Side-chain swaps in a minibinder for a Magnetofaba australis cupin protein

The target is a cupin type-2 domain-containing protein from Magnetofaba australis, or possibly one domain of it: MTSRSASGEKQMSAIDRFQWASEAEAVADLQRRGYAPSRYDYPPGCHFAEHTHPYEKIVVALSGRFALTLGGETLILESLQGVRVPAGARHAAWTVGEQTVRSLDAAKL

The starting minibinder has 87 residues: GLQAIIDLRREFIRMIRDTIRQVIEARRAFIQAIRDGDRARARRKRNRYVSLLIPLAQLLNDMPNVLRARTIRYIRRLMGLEPPDDD

Modelled complex:
């Protein structure tokens, strides 16, 4: 059964995703790209309601499992994975499971 | 340019104000749940309150340095804390 909704059409266009070998490499790469990475810990039960920023960010899970909704998709970031959140893009996020997510949150103004 | 910085400052102030309002409301709801002895509601309201503090910290960190000191003083006033009186 094939049907296609006109509203909210899911695009197969790439969401910009990243994978690094280490925290140090992630920080260096983000800085090289012009981002300002900062460290945060998100304990179990954290839920960040859908919102936007007028600037872009790259969000990284250094460890733990961090879920995001972006572009109509739900992504799960695991060890040393990141995703770019474009300026103005609606996104929500939450920790998955009982492990604190160690994160890098990198803004580019 | 100067106009771009002014526009960005305005957006940061708006986002901070909106977040602080929610933090204050979440804190009140958490305290009320504790007073009512409703453990399940208190846990949910605590999680909401904590989940708002992190985005507030991220906004403060993301903003240009020149704006941060004034914004921290503003937040301390809203939360009932006295700012340090030094330059």
């Amino acid at each position: 059964m094939t049907s296609r909704s006109a509203s909210g059409e899911k695009q197969m266009s790439a969401i910009d995703r990243f994978q690094w070998a280490s925290e140090a490499e992630a920080v260096a790469d983000l800085q090289r790209r012009g981002y300002a990475p900062s460290r945060y810990d998100y304990p179990p039960g954290c839920h960040f309601a859908e919102h936007t920023h007028p600037y872009e960010k790259i969000v990284v899970a250094l460890s733990g499992r961090f879920a995001l909704t972006l572009g109509g998709e739900t992504l799960i970031l695991e060890s040393l994975q990141g995703v770019r959140v474009p300026a103005g893009a609606r996104h929500a996020a939450w920790t998955v499971g009982e492990q604190t997510v160690r994160s890098l949150d990198a803004a580019k103004l | 340019g100067l106009q771009a910085i002014i526009d960005l400052r305005r957006e940061f102030i708006r986002m901070i104000r909106d977040t602080i309002r929610q933090v204050i409301e979440a804190r009140r709801a958490f305290i009320q749940a504790i007073r009512d002895g409703d453990r399940a509601r208190a846990r949910r309201k605590r999680n909401r309150y904590v989940s708002l503090l992190i985005p507030l910290a991220q906004l403060l960190n993301d903003m240009p340095n020149v704006l941060r000191a004034r914004t921290i003083r503003y937040i301390r006033r809203l939360m009932g804390l006295e700012p340090p009186d030094d330059d």

The site combines target strand residues, including Ser38, Tyr40, Tyr42 and Lys57, with loops carrying Phe48, His51, His53, Pro54, Tyr55 and Leu109. The binder meets it with two helices. All structures and outcomes here are computed, and none comes from an assay. Each variant is compared with the parent sequence, the best design up to that point.

Let's begin with R21E, which is predicted to leave binding about the same. Neither Arg21 nor Glu21, in binder helix 1, makes steady contact with the target, which probably explains why reversing the charge is tolerated. The parent stays.

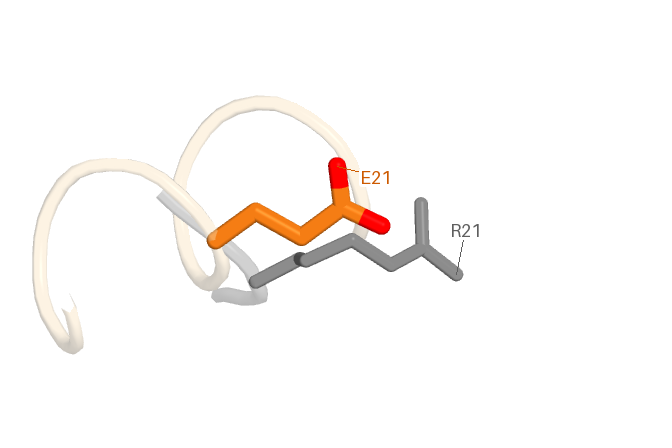
R21E, with no target residue near enough to draw; close-ups show old side chains in gray, new ones in orange and target residues in blue. The close-ups each come from a single predicted structure, whose polar contacts are dashed; the text goes by what most predictions agree on, which may be fewer bonds.

The set F12R, A57Y and Q58I falls far below the parent in predicted binding. In the parent, Phe12 rests against target Tyr55, Ala57 grazes target Tyr40, and Gln58 packs against that same ring while hydrogen bonding to target Tyr42. Arginine removes an aromatic ring and isoleucine cannot hydrogen bond through its side chain. No reliable bound arrangement emerges, and no single swap can be blamed.

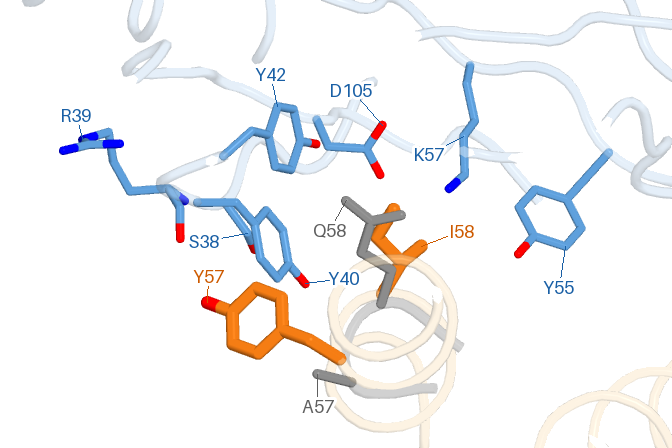
Q58I and A57Y laid onto the parent's pose, near target Tyr40, Tyr42 and Lys57.

If the binder takes on N47Y, I54H and Q58Y, its engagement will likely be severely impaired. Asn47 has no steady partner, but Ile54 lies against target Tyr42 and Phe48. Histidine may be too polar for that aromatic patch, though Gln58 changes too, and the model cannot place the variant with confidence.

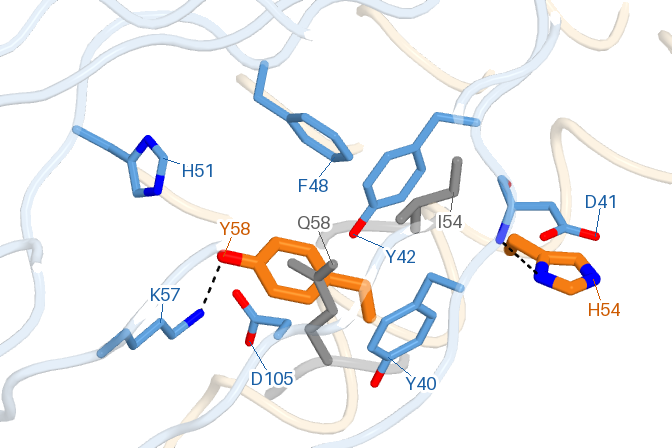
Q58Y and I54H near target Tyr40, Tyr42 and Phe48.

Q58Y alone is also predicted to bind far worse, with no dependable pose. This swap is thus enough to upset the interface. Tyrosine can hydrogen bond, but its rigid ring probably cannot reproduce glutamine's fit against target Tyr40 and Tyr42.

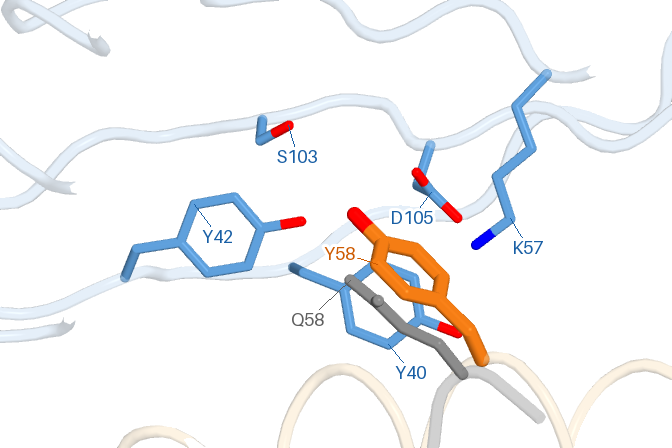
Q58Y laid onto the parent's pose, near target Tyr40 and Tyr42.

Next comes L8A, which badly hurts predicted binding and leaves the pose uncertain. Leu8, in helix 1, has no steady target contact in the parent, so the contacts do not explain this. It may support the binder's own packing.

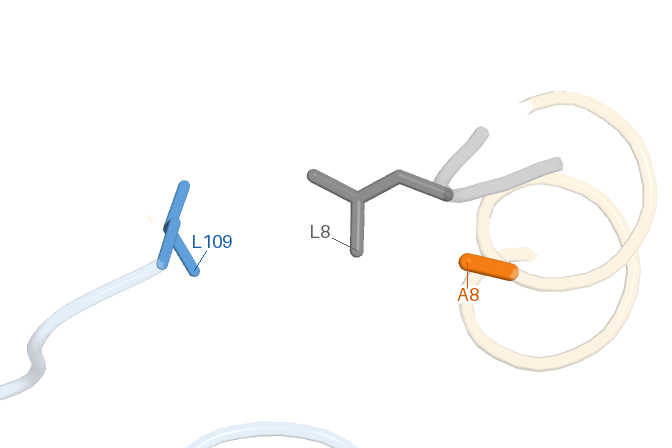
L8A laid onto the parent's pose, near target Leu109.

The combination L8V, A57E and Q58G greatly underperforms the parent in the model, again without a credible pose. It shortens Leu8, puts a charge near target Tyr40 and removes the side chain that bonds to target Tyr42. Glycine also tends to weaken helices. These effects cannot be separated.

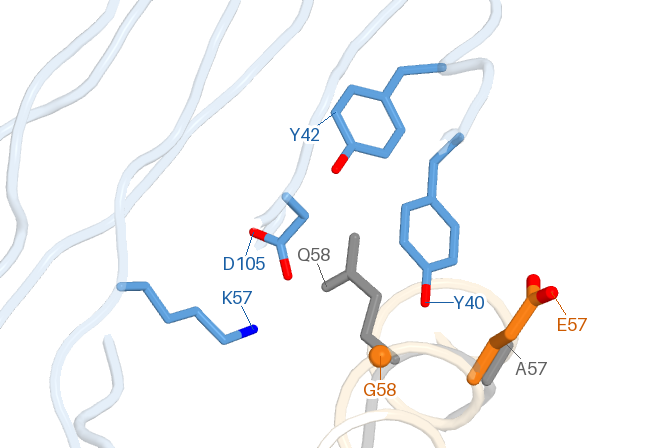
Q58G and A57E laid onto the parent's pose, near target Tyr40 and Tyr42.

With E11Q, engagement will likely be sharply reduced. Glu11 packs against target Pro54, and glutamine has nearly the same shape, yet the variant finds no settled position. The lost charge may matter, but that contact does not show why.

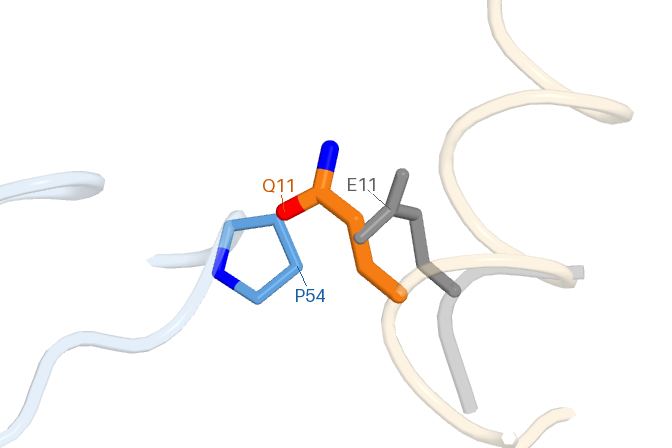
E11Q beside target Pro54.

The L59F variant is predicted to bind far worse. Leu59, in helix 2, only brushes target His53 and Tyr55. With phenylalanine the pose becomes unreliable, perhaps because the ring does not fit the available space.

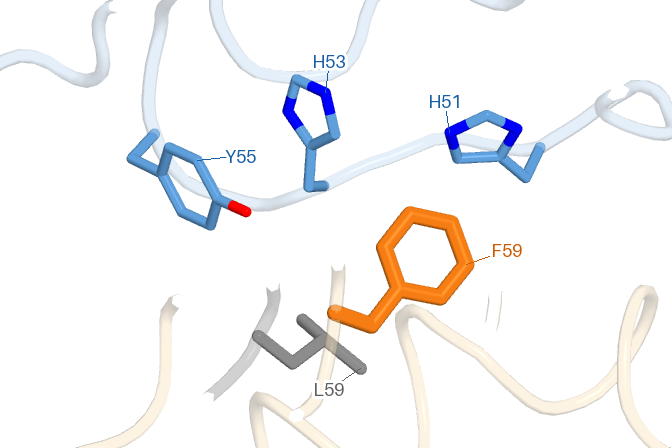
L59F near target His51, His53 and Tyr55.

Now consider F12Y, M15Y and D62L, which together greatly hurt predicted binding and yield no trustworthy pose. In the parent, Phe12 and Met15 cover target Tyr55 and Pro54. Asp62 hydrogen bonds to target Tyr55 and forms a salt bridge with target Lys57, despite lying near the like-charged target Asp105. Leucine can make neither bond, a plausible cost, although it is not tested alone.

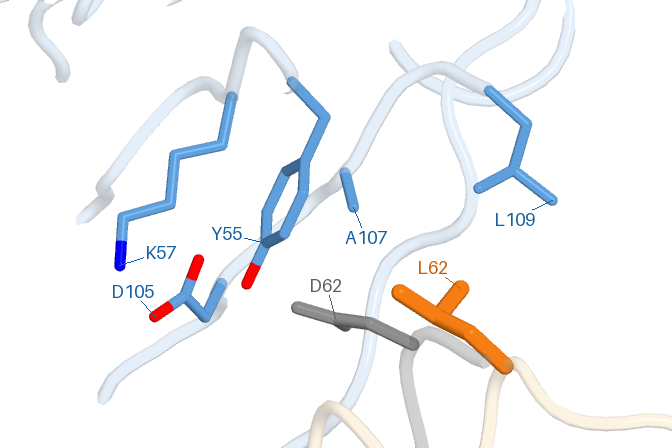
D62L near target Tyr55, Lys57, Asp105 and Ala107.

L59M stands far below the parent in computed binding, with no convincing pose. Methionine is flexible and close to leucine in size, so bulk alone cannot explain both results at this position. Leucine's branched shape may matter more than its faint contacts with target His53 and Tyr55 suggest.

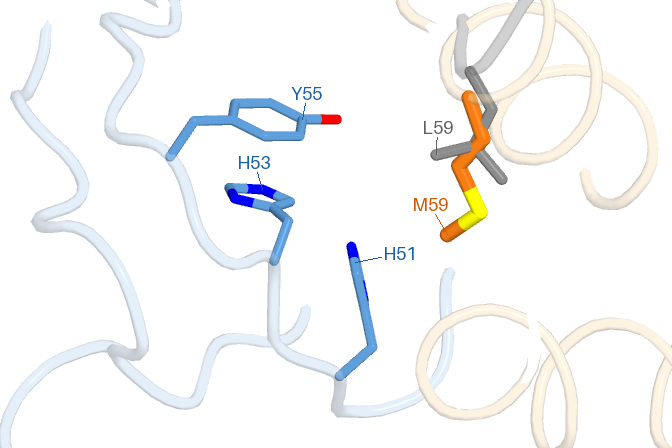
L59M near target His51, His53 and Tyr55.

If the binder takes on V23I, R43E and P55F, its engagement will likely be greatly enhanced. Binder positions 23 and 43 make no steady target contact before or after. Pro55 touches only target Phe48, whereas Phe55 also reaches target His51 and His53, and binder Asn47 now settles against target Gly45. A broad ring suits these aromatic neighbors, and removing proline may steady helix 2. P55F is therefore the likeliest contributor, though it is not isolated. This variant becomes the parent sequence.

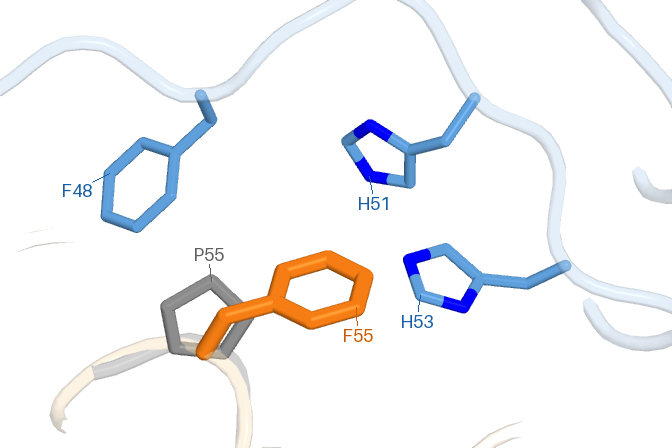
P55F beside target Phe48, His51 and His53.

On this parent, A57Y is predicted to bind about equally well. Tyr57 packs against target Tyr40, which alanine only grazed. However, binder Leu8 and Phe12 lose the contact they make in this parent with target Leu109, and binder Asn61 loses its hydrogen bond to target Ser38. Gains and losses may cancel, and the swap is not kept.

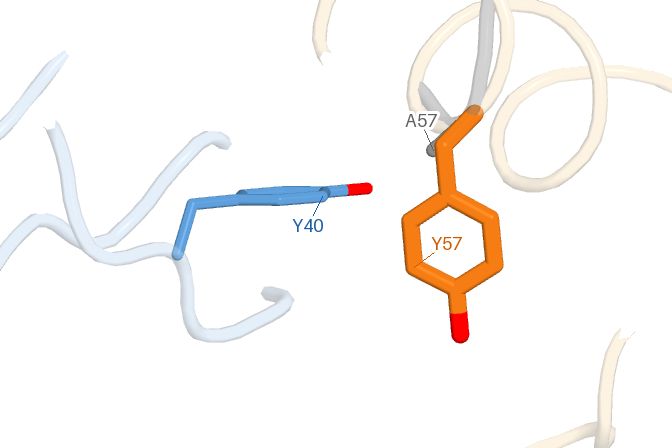
A57Y beside target Tyr40.

Take F12Y, F55Q and L59I, which together hurt predicted binding. Gln55 retains target Phe48 but loses both histidines. Tyr12 keeps target Tyr55, but it and binder Leu8 lose target Leu109, while Ile59 makes no steady contact. The result fits a need for a ring at binder position 55, without proving it. The parent stays.

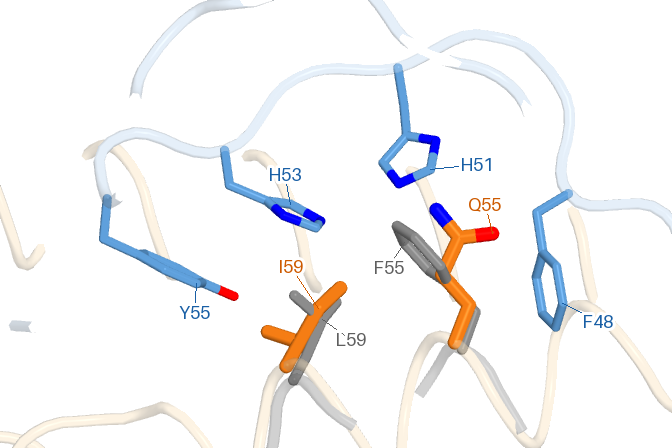
F55Q and L59I near target Phe48, His51, His53 and Tyr55.

P64R outperforms the parent in predicted binding. Pro64 touched target Leu109 in the starting design but has no steady contact in this parent, and neither does Arg64. The changes lie elsewhere: binder Asn65 meets target Ala36, Ala69 meets target Leu109, and Arg70 hydrogen bonds to the backbone of target Lys108. Binder Leu8 and Phe12 give up target Leu109. Removing proline may let this end of helix 2 settle against the target. The variant becomes the parent sequence.

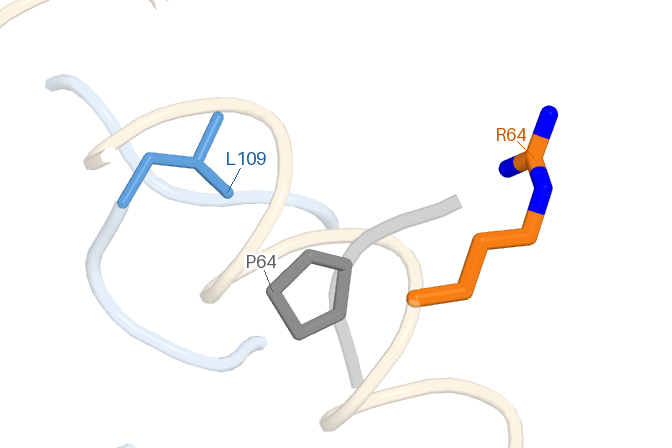
P64R near target Leu109.

With N47H, engagement will likely be preserved. Histidine lies against target Gly45 just as asparagine does, so the ring appears to add nothing. Asn47 stays.

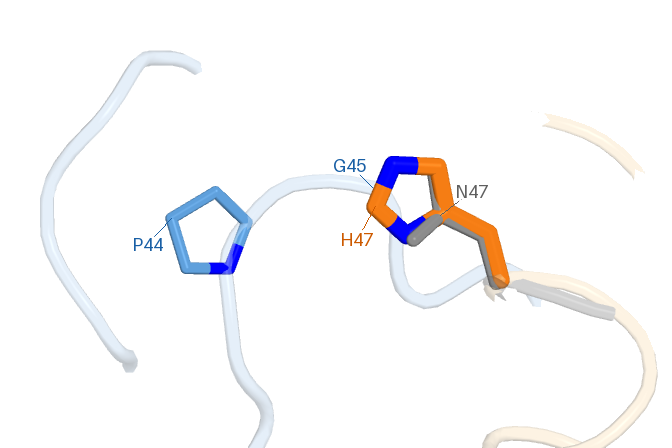
N47H near target Pro44 and Gly45.

The A57E variant is judged about equivalent in predicted binding. Glutamate packs against target Tyr40 more fully than alanine, but, as with tyrosine, added contact brings no clear benefit. Ala57 stays.

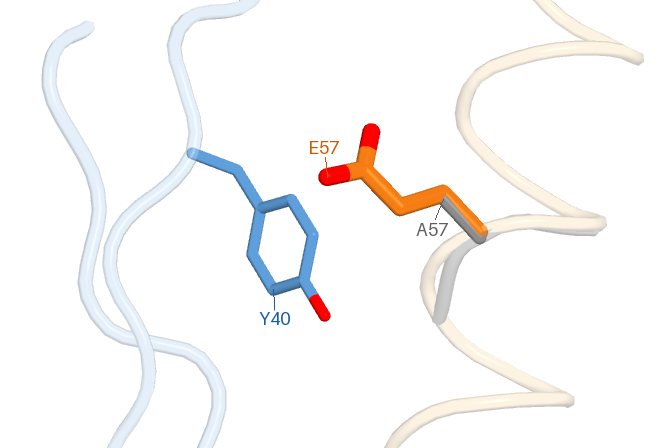
A57E beside target Tyr40.

The best design carries V23I, R43E, P55F and P64R. It has a confidently modelled interface and is predicted to bind far better than the start: GLQAIIDLRREFIRMIRDTIRQIIEARRAFIQAIRDGDRARAERKRNRYVSLLIFLAQLLNDMRNVLRARTIRYIRRLMGLEPPDDD

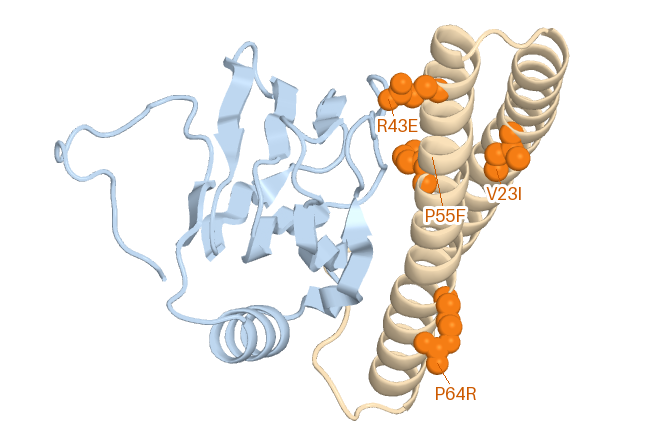
The final complex, with the target in pale blue, the binder in pale orange and side chains that differ from the start as orange spheres.

For this target, the predictions favor a helix that brings nonpolar side chains to the aromatic patch: binder Ile54 against target Tyr42 and Phe48, and Phe55 against target Phe48, His51 and His53. Polar partners follow along that helix, with Gln58 bonding to target Tyr42, Asn61 to target Ser38 and Tyr40, and Asp62 to target Tyr55 and Lys57. Farther along, Arg70 and Arg73 bond to the backbone of the target's last residues. On helix 1, Leu8, Glu11 and Met15 cover target Pro54, and Phe12 covers target Tyr55.

The predictions also favor leaving proline out of binder positions 55 and 64, while positions 21, 47 and 57 tolerate the single swaps tried. They argue against a bulky ring in place of Gln58, against shortening Leu8 or neutralizing Glu11, and against replacing Leu59, even with a similar side chain.